# Editing a nanobody against a helical PPE protein

The target is a PPE domain-containing protein from Carbonactinospora thermoautotrophica, possibly just one domain of it.

Target sequence: MVSREDHIRMWQEIHAGDPMRINSAGSGWNQLANDYAIVAARLREEIAKSAHVWQGQAAEEFRAELSKLEQRTRGFIEQASGFGEVMFALAKALGEAQSRMPEVPPERNIFQEGYAEAKEFVTGE

The starting design is a 113-residue nanobody: QVQLQESGGGLVQAGGSLRLSCAASGNISSNRPMGWYRQAPGKEREFVAAIYRGGNTNYADSVKGRFTISRDNAKNTVYLQMNSLKPEDTAVYYCASPVDGYWGQGTQVTVSS

Co-folded model of the target and the binder:
Amino acid sequence: MVSREDHIRMWQEIHAGDPMRINSAGSGWNQLANDYAIVAARLREEIAKSAHVWQGQAAEEFRAELSKLEQRTRGFIEQASGFGEVMFALAKALGEAQSRMPEVPPERNIFQEGYAEAKEFVTGE
Amino acid sequence: QVQLQESGGGLVQAGGSLRLSCAASGNISSNRPMGWYRQAPGKEREFVAAIYRGGNTNYADSVKGRFTISRDNAKNTVYLQMNSLKPEDTAVYYCASPVDGYWGQGTQVTVSS
Repeated sequence: MVSREDHIRMWQEIHAGDPMRINSAGSGWNQLANDYAIVAARLREEIAKSAHVWQGQAAEEFRAELSKLEQRTRGFIEQASGFGEVMFALAKALGEAQSRMPEVPPERNIFQEGYAEAKEFVTGE
Repeated sequence: QVQLQESGGGLVQAGGSLRLSCAASGNISSNRPMGWYRQAPGKEREFVAAIYRGGNTNYADSVKGRFTISRDNAKNTVYLQMNSLKPEDTAVYYCASPVDGYWGQGTQVTVSS
């Protein structure tokens, strides 16, 4: 059983989060992933170009280091797009919890379920 | 090993439409970000559109509202619907799976004024 005061406090806690800010953070991570894809492509192009004009052990070592950097850049693309997806999922869950939790206390237990789901999703707990 | 093969490019009048296709051979699933990039003569390659795991999309500002990226997982194919084409859209369009480092050979799109 949840008191009127507890319901209002829970409503305020859920509405302290801003799904639009979280969604914007997700878009920011996606934009970074898009930009880094171009960097990875440029690194691949530079490796290929250097192979036409520079030979020898030093050249091979240099291209190996650029290849490592290119692989790390692709790893970041994967991580950044993954964070974007997590942020979009969080924004969606929070927005749904906000829409489901009435400002006026109900007599049922459904808002406690929505609050707990949203809080865990936002906080990672 | 994945190969990406673009099709659907060509010459089109300003205001027209084209649909680019990118067929993937091999194991690219809805788990992978896929995208379209373009490069005009004398310019750097630029981002056009991407589709991410979960179906979310992202577009460059210059094409937002005119281009739509979509994915058909059953056909292992990504599409770019290009409407209201402008001469500045003229470029070689590349399909990519950037996380895996796979890029297509590119397809030419030329928009005449």

Numbering runs sequentially along each chain, without an antibody scheme. All structures and binding effects here are computed, not measured.

The nanobody sits against the target's helices, using both its framework and its CDR loops. Framework residues Y37, F47 and W103 rest on target N34, A37, I38 and A41, while binder E44 and R45 form salt bridges with target R42 and E45, respectively. CDR1's R32 pairs with target E78. CDR2 reaches target N30, N34, S81, E85 and F88, and CDR3 meets target A37, R74, I77 and E78.

Each mutant makes one edit to the incumbent, the best design so far, and is compared with it.

1. What does G101F do in CDR3? Result: it is predicted to destabilize the complex severely. Glycine only grazes target R44 and R74, and with phenylalanine no reliable pose emerges. The ring may lack room, or the loop may need glycine's flexibility.

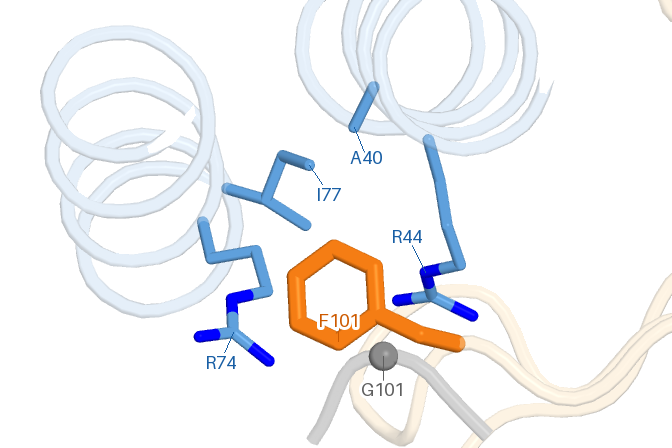
G101F near target A40, R44, R74 and I77, with the old side chain gray, the new one orange and target residues blue. Each close-up shows one of several predicted models, with close polar atoms joined by dashes; the text counts only contacts that most of the models share.

2. How does P33N fare in CDR1? Result: predicted binding diminishes sharply. Proline hardly reaches target S81, yet the mutant cannot be placed with confidence. So small a contact explains little; proline's rigid ring may be holding the loop in shape.

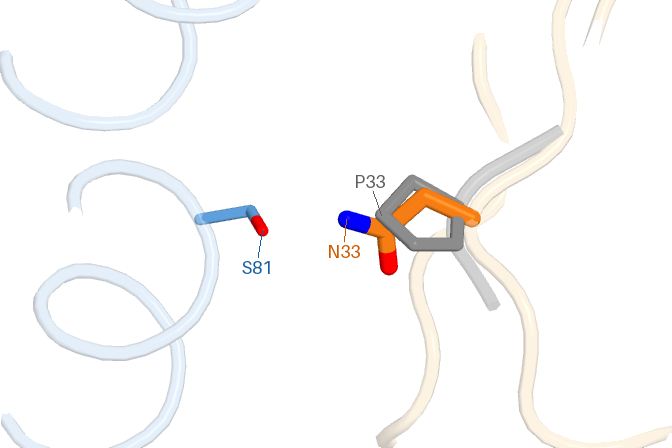
P33N beside target S81, with the mutant laid onto the earlier design's pose.

3. What about P98I in CDR3? Result: the edit is predicted to stabilize the complex, and the mutant becomes the incumbent. Proline lies against target A37 and I77, whereas isoleucine rests on A33 and N34. Binder Y37 trades target A37 for packing and a hydrogen bond to the backbone at N34. Binder F47 picks up target Q31, and binder Y52 lets go of S81. The branched side chain seems to reseat the nanobody around target N34.

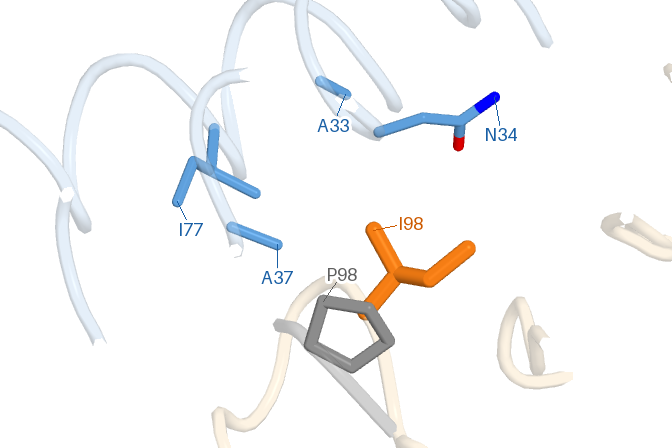
P98I among target A33, N34, A37 and I77, with the old binder laid onto the new pose.

4. What happens with an aromatic ring there, I98F? Result: a large loss of binding is predicted. Phenylalanine leaves target A33 and N34 for A37 and I77, and binder F47 loses target Q31. The ring is hydrophobic too, but probably the wrong shape for isoleucine's spot.

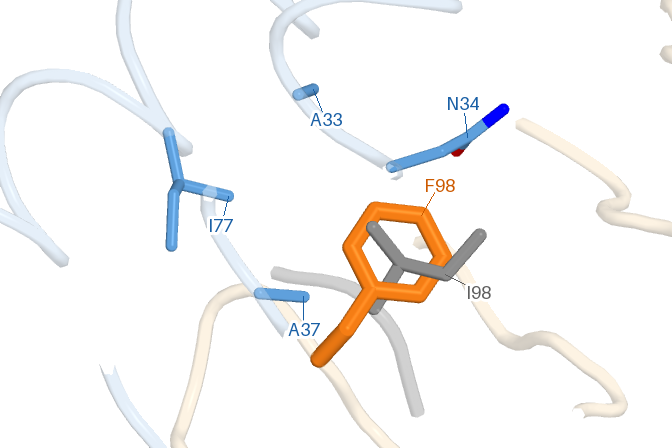
I98F with target A33, N34, A37 and I77.

5. How does CDR2 respond to Y52G? Result: the complex is predicted to be far less stable. Tyrosine packs against target N30 and hydrogen-bonds to N34, while glycine merely brushes E85. Binder F47 loses target Q31, and a new hydrogen bond from the backbone of binder R53 to target E85 apparently cannot replace the ring and its hydroxyl.

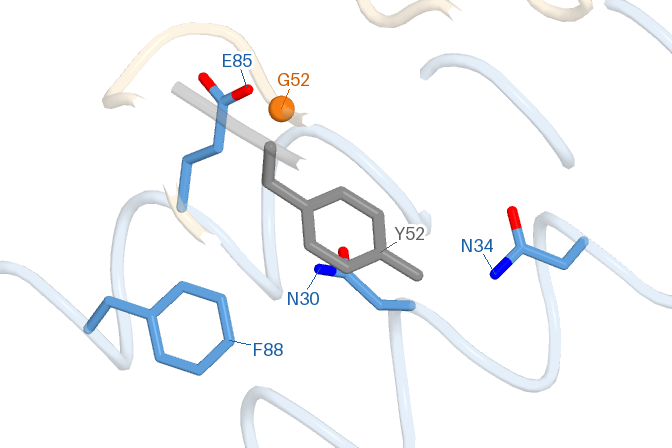
Y52G with target N30, N34, E85 and F88.

6. What does an acidic side chain do in G101E? Result: it is predicted to diminish binding. In the incumbent, glycine's backbone hydrogen-bonds to target R44. Glutamate replaces this with a salt bridge to R44 and packs against target A37 and R74. These attractive contacts don't explain the loss; fitting any side chain here may carry a cost.

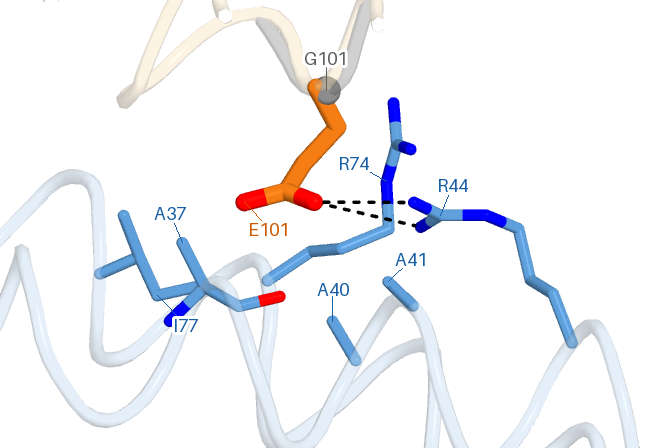
G101E among target A37, A40, A41, R44, R74 and I77.

7. How does N58K play out in CDR2? Result: it is predicted to destabilize the complex greatly. Asparagine lightly touches target S27, N30, Q31 and N34, and the lysine mutant finds no convincing pose. A long, charged side chain may sit poorly among these neutral polar groups.

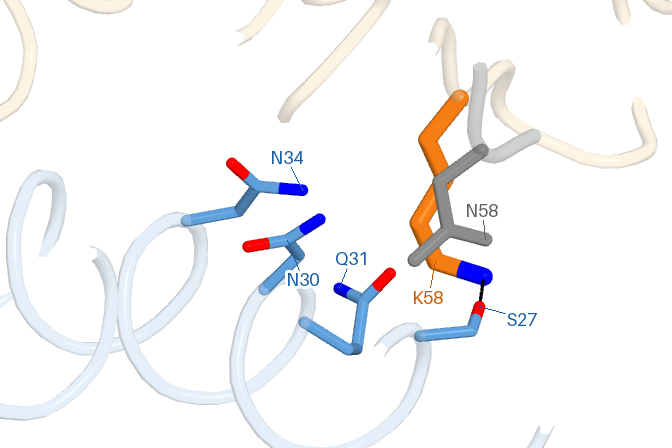
N58K with target S27, N30, Q31 and N34.

8. And N58Q at the same position? Result: this edit is predicted to boost binding, and it joins P98I in the incumbent. Glutamine keeps the neutral amide but is one carbon longer, which seems to bring it within reach. It hydrogen-bonds to target N34 and the backbone of S27, and lies against N30. Binder Y52 also gains a hydrogen bond to the backbone of target N30 and returns to S81.

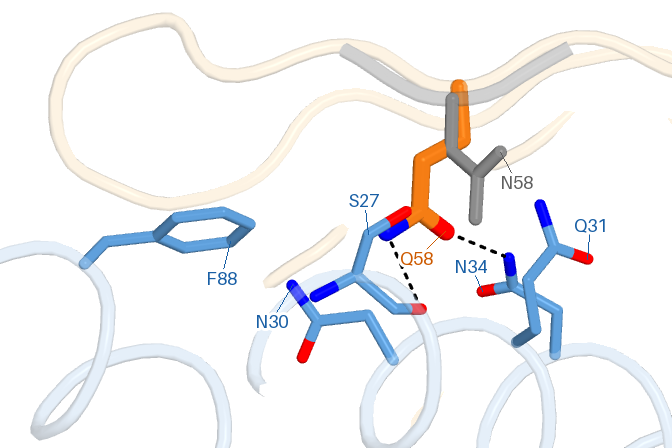
N58Q with target S27, N30, Q31, N34 and F88.

9. What follows from G101R? Result: predicted binding diminishes steeply. Where glycine offers a backbone hydrogen bond to target R44, arginine yields no dependable pose. Repulsion from target R44 and R74 could contribute, but neutral and acidic replacements also lose, suggesting a need for glycine's size or flexibility.

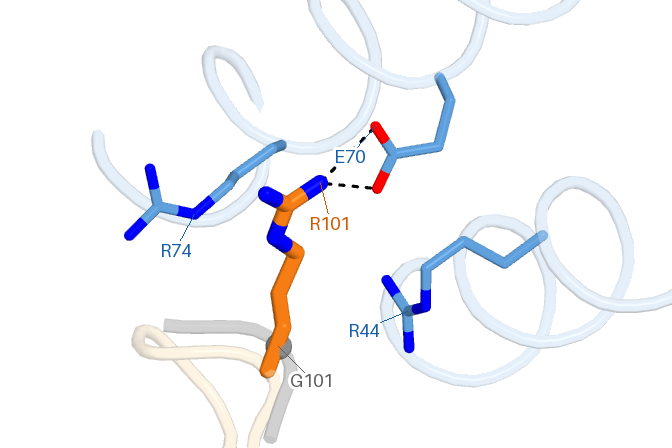
G101R near target R44, E70 and R74.

10. What does R53S change in CDR2? Result: predicted binding is about the same, so the incumbent stays. Arginine packs against target E85 and forms a salt bridge with it. Serine instead hydrogen-bonds to E85 through its side chain and backbone, apparently an even trade.

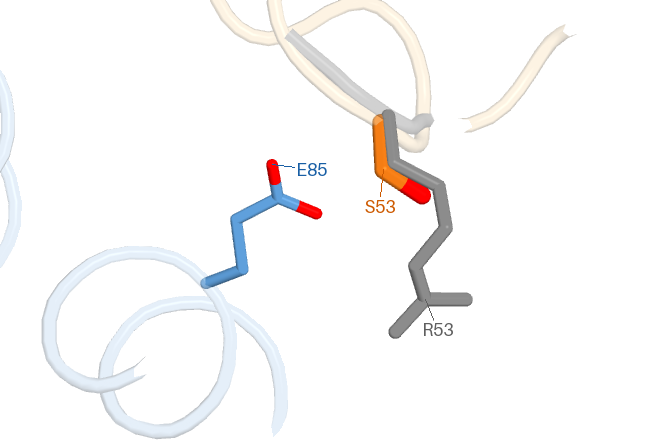
R53S beside target E85.

11. What about lysine there, R53K? Result: the complex is predicted to be about as stable as before, and arginine is kept. Lysine preserves the positive charge, the packing and the salt bridge with target E85.

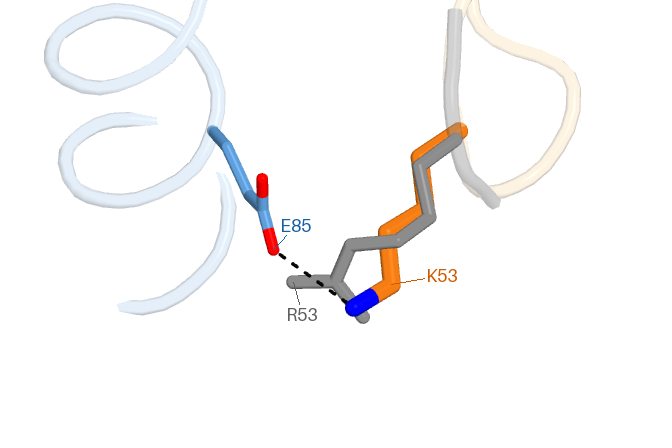
R53K beside target E85.

12. How does I98W compare? Result: tryptophan is predicted to destabilize the complex heavily. Like phenylalanine, it moves from target A33 and N34 to A37 and I77. Binder Y37 and Y52 lose their hydrogen bonds to the target backbone, and Y52 swaps target S81 for F88. The bulky ring appears to push its neighbours out of position.

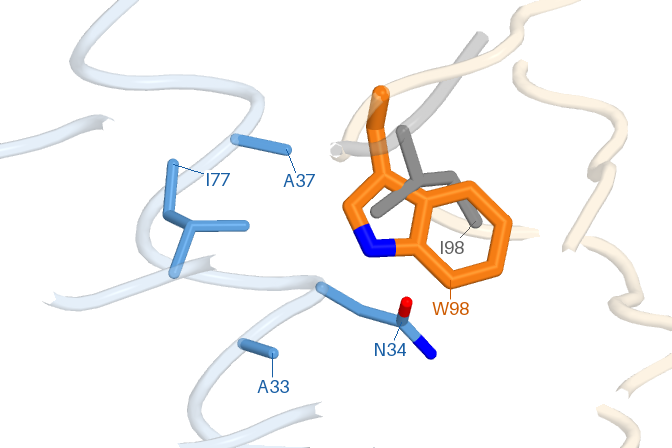
I98W with target A33, N34, A37 and I77.

13. What is the effect of R32G in CDR1? Result: little change in binding is predicted, and the incumbent stands. Arginine's starting salt bridge with target E78 has already faded to a glancing touch. Glycine makes no lasting contact, and binder V99 loses target I77, at no evident cost.

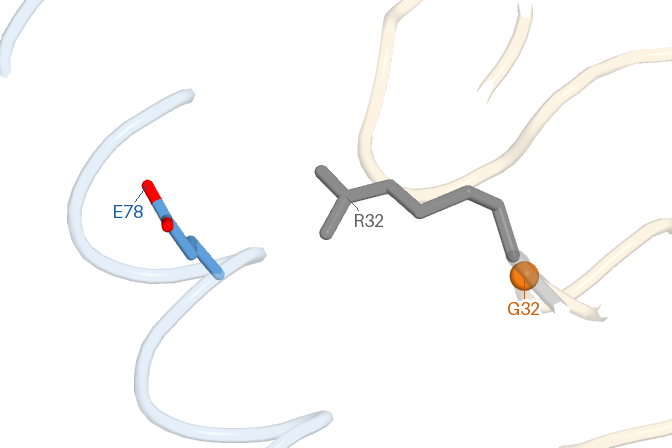
R32G near target E78.

14. How does a neutral amide fare in R53N? Result: predicted stability holds roughly level, and the edit is not adopted. Asparagine still rests against target E85, without the salt bridge. Together with serine, this suggests the charge pair adds little.

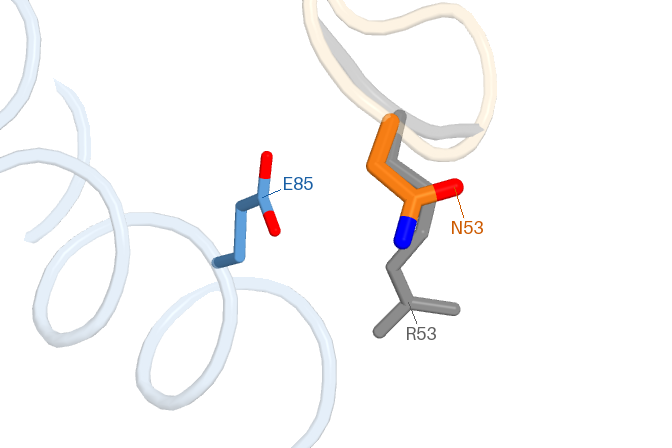
R53N beside target E85.

15. What does isoleucine's isomer do in I98L? Result: it is predicted to diminish binding greatly. Leucine keeps target N34 but loses A33. It matches isoleucine in size and branches one carbon farther from the backbone, so exact shape probably matters more here than hydrophobicity alone.

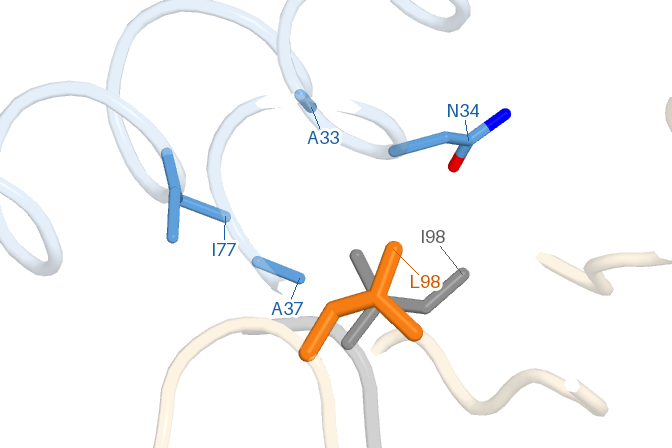
I98L with target A33, N34, A37 and I77.

16. What comes of R32V? Result: predicted binding is essentially unchanged, and arginine remains. Its faint contact with target E78 gives way to a valine with no persistent partner. As with glycine, there seems to be little to lose.

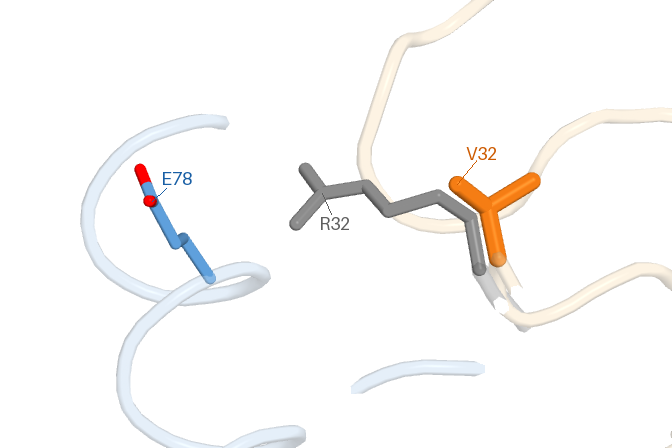
R32V near target E78.

17. What does A50G do in CDR2? Result: the edit is predicted to destabilize the complex. Alanine only skims target N34, and glycine loses that touch. Binder Y52 also loses target S81 and its hydrogen bond to N30's backbone, while binder Q58 no longer packs against N30. Alanine may be bracing these neighbours.

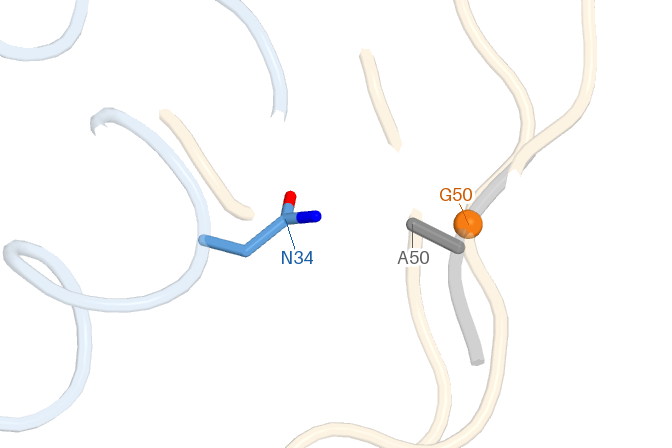
A50G near target N34.

The best design overall is P98I+N58Q. It is predicted to bind far better than the start, with moderate confidence in the modelled interface.

Final sequence: QVQLQESGGGLVQAGGSLRLSCAASGNISSNRPMGWYRQAPGKEREFVAAIYRGGNTQYADSVKGRFTISRDNAKNTVYLQMNSLKPEDTAVYYCASIVDGYWGQGTQVTVSS

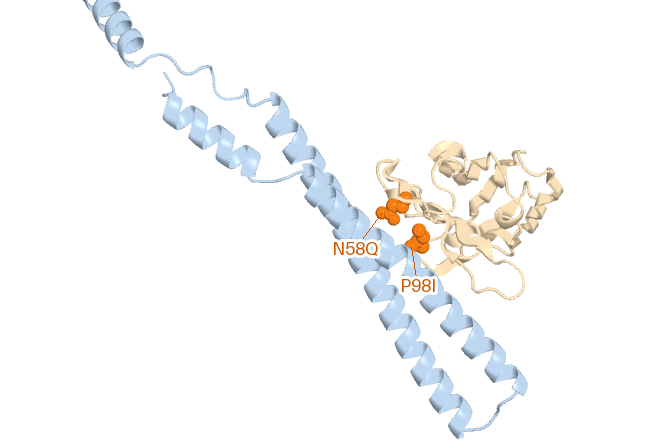
The final complex, with the target pale blue, the binder pale orange and the side chains that differ from the start as orange spheres.

What does this target want? The predictions favor a close fit around target N30, A33 and N34. On the binder, that means beta-branched isoleucine at 98, glutamine's long neutral amide at 58, and tyrosine's ring and hydroxyl at 52. They also favor keeping binder P33, A50 and G101, which touch the target sparingly but may shape the loops.

Binder Y37, F47 and W103 supply aromatic packing, N56 meets target F88, and V99 covers target I77 and E78. Binder E44 and R45 keep their salt bridges. None of these is edited, so their importance is inferred from contacts alone. Binder positions 32 and 53 tolerate every replacement tried.

The predictions argue against aromatics or leucine at binder position 98, lysine at 58, glycine at 50 or 52, asparagine at 33, and bulky or charged side chains at 101, even one that makes a salt bridge.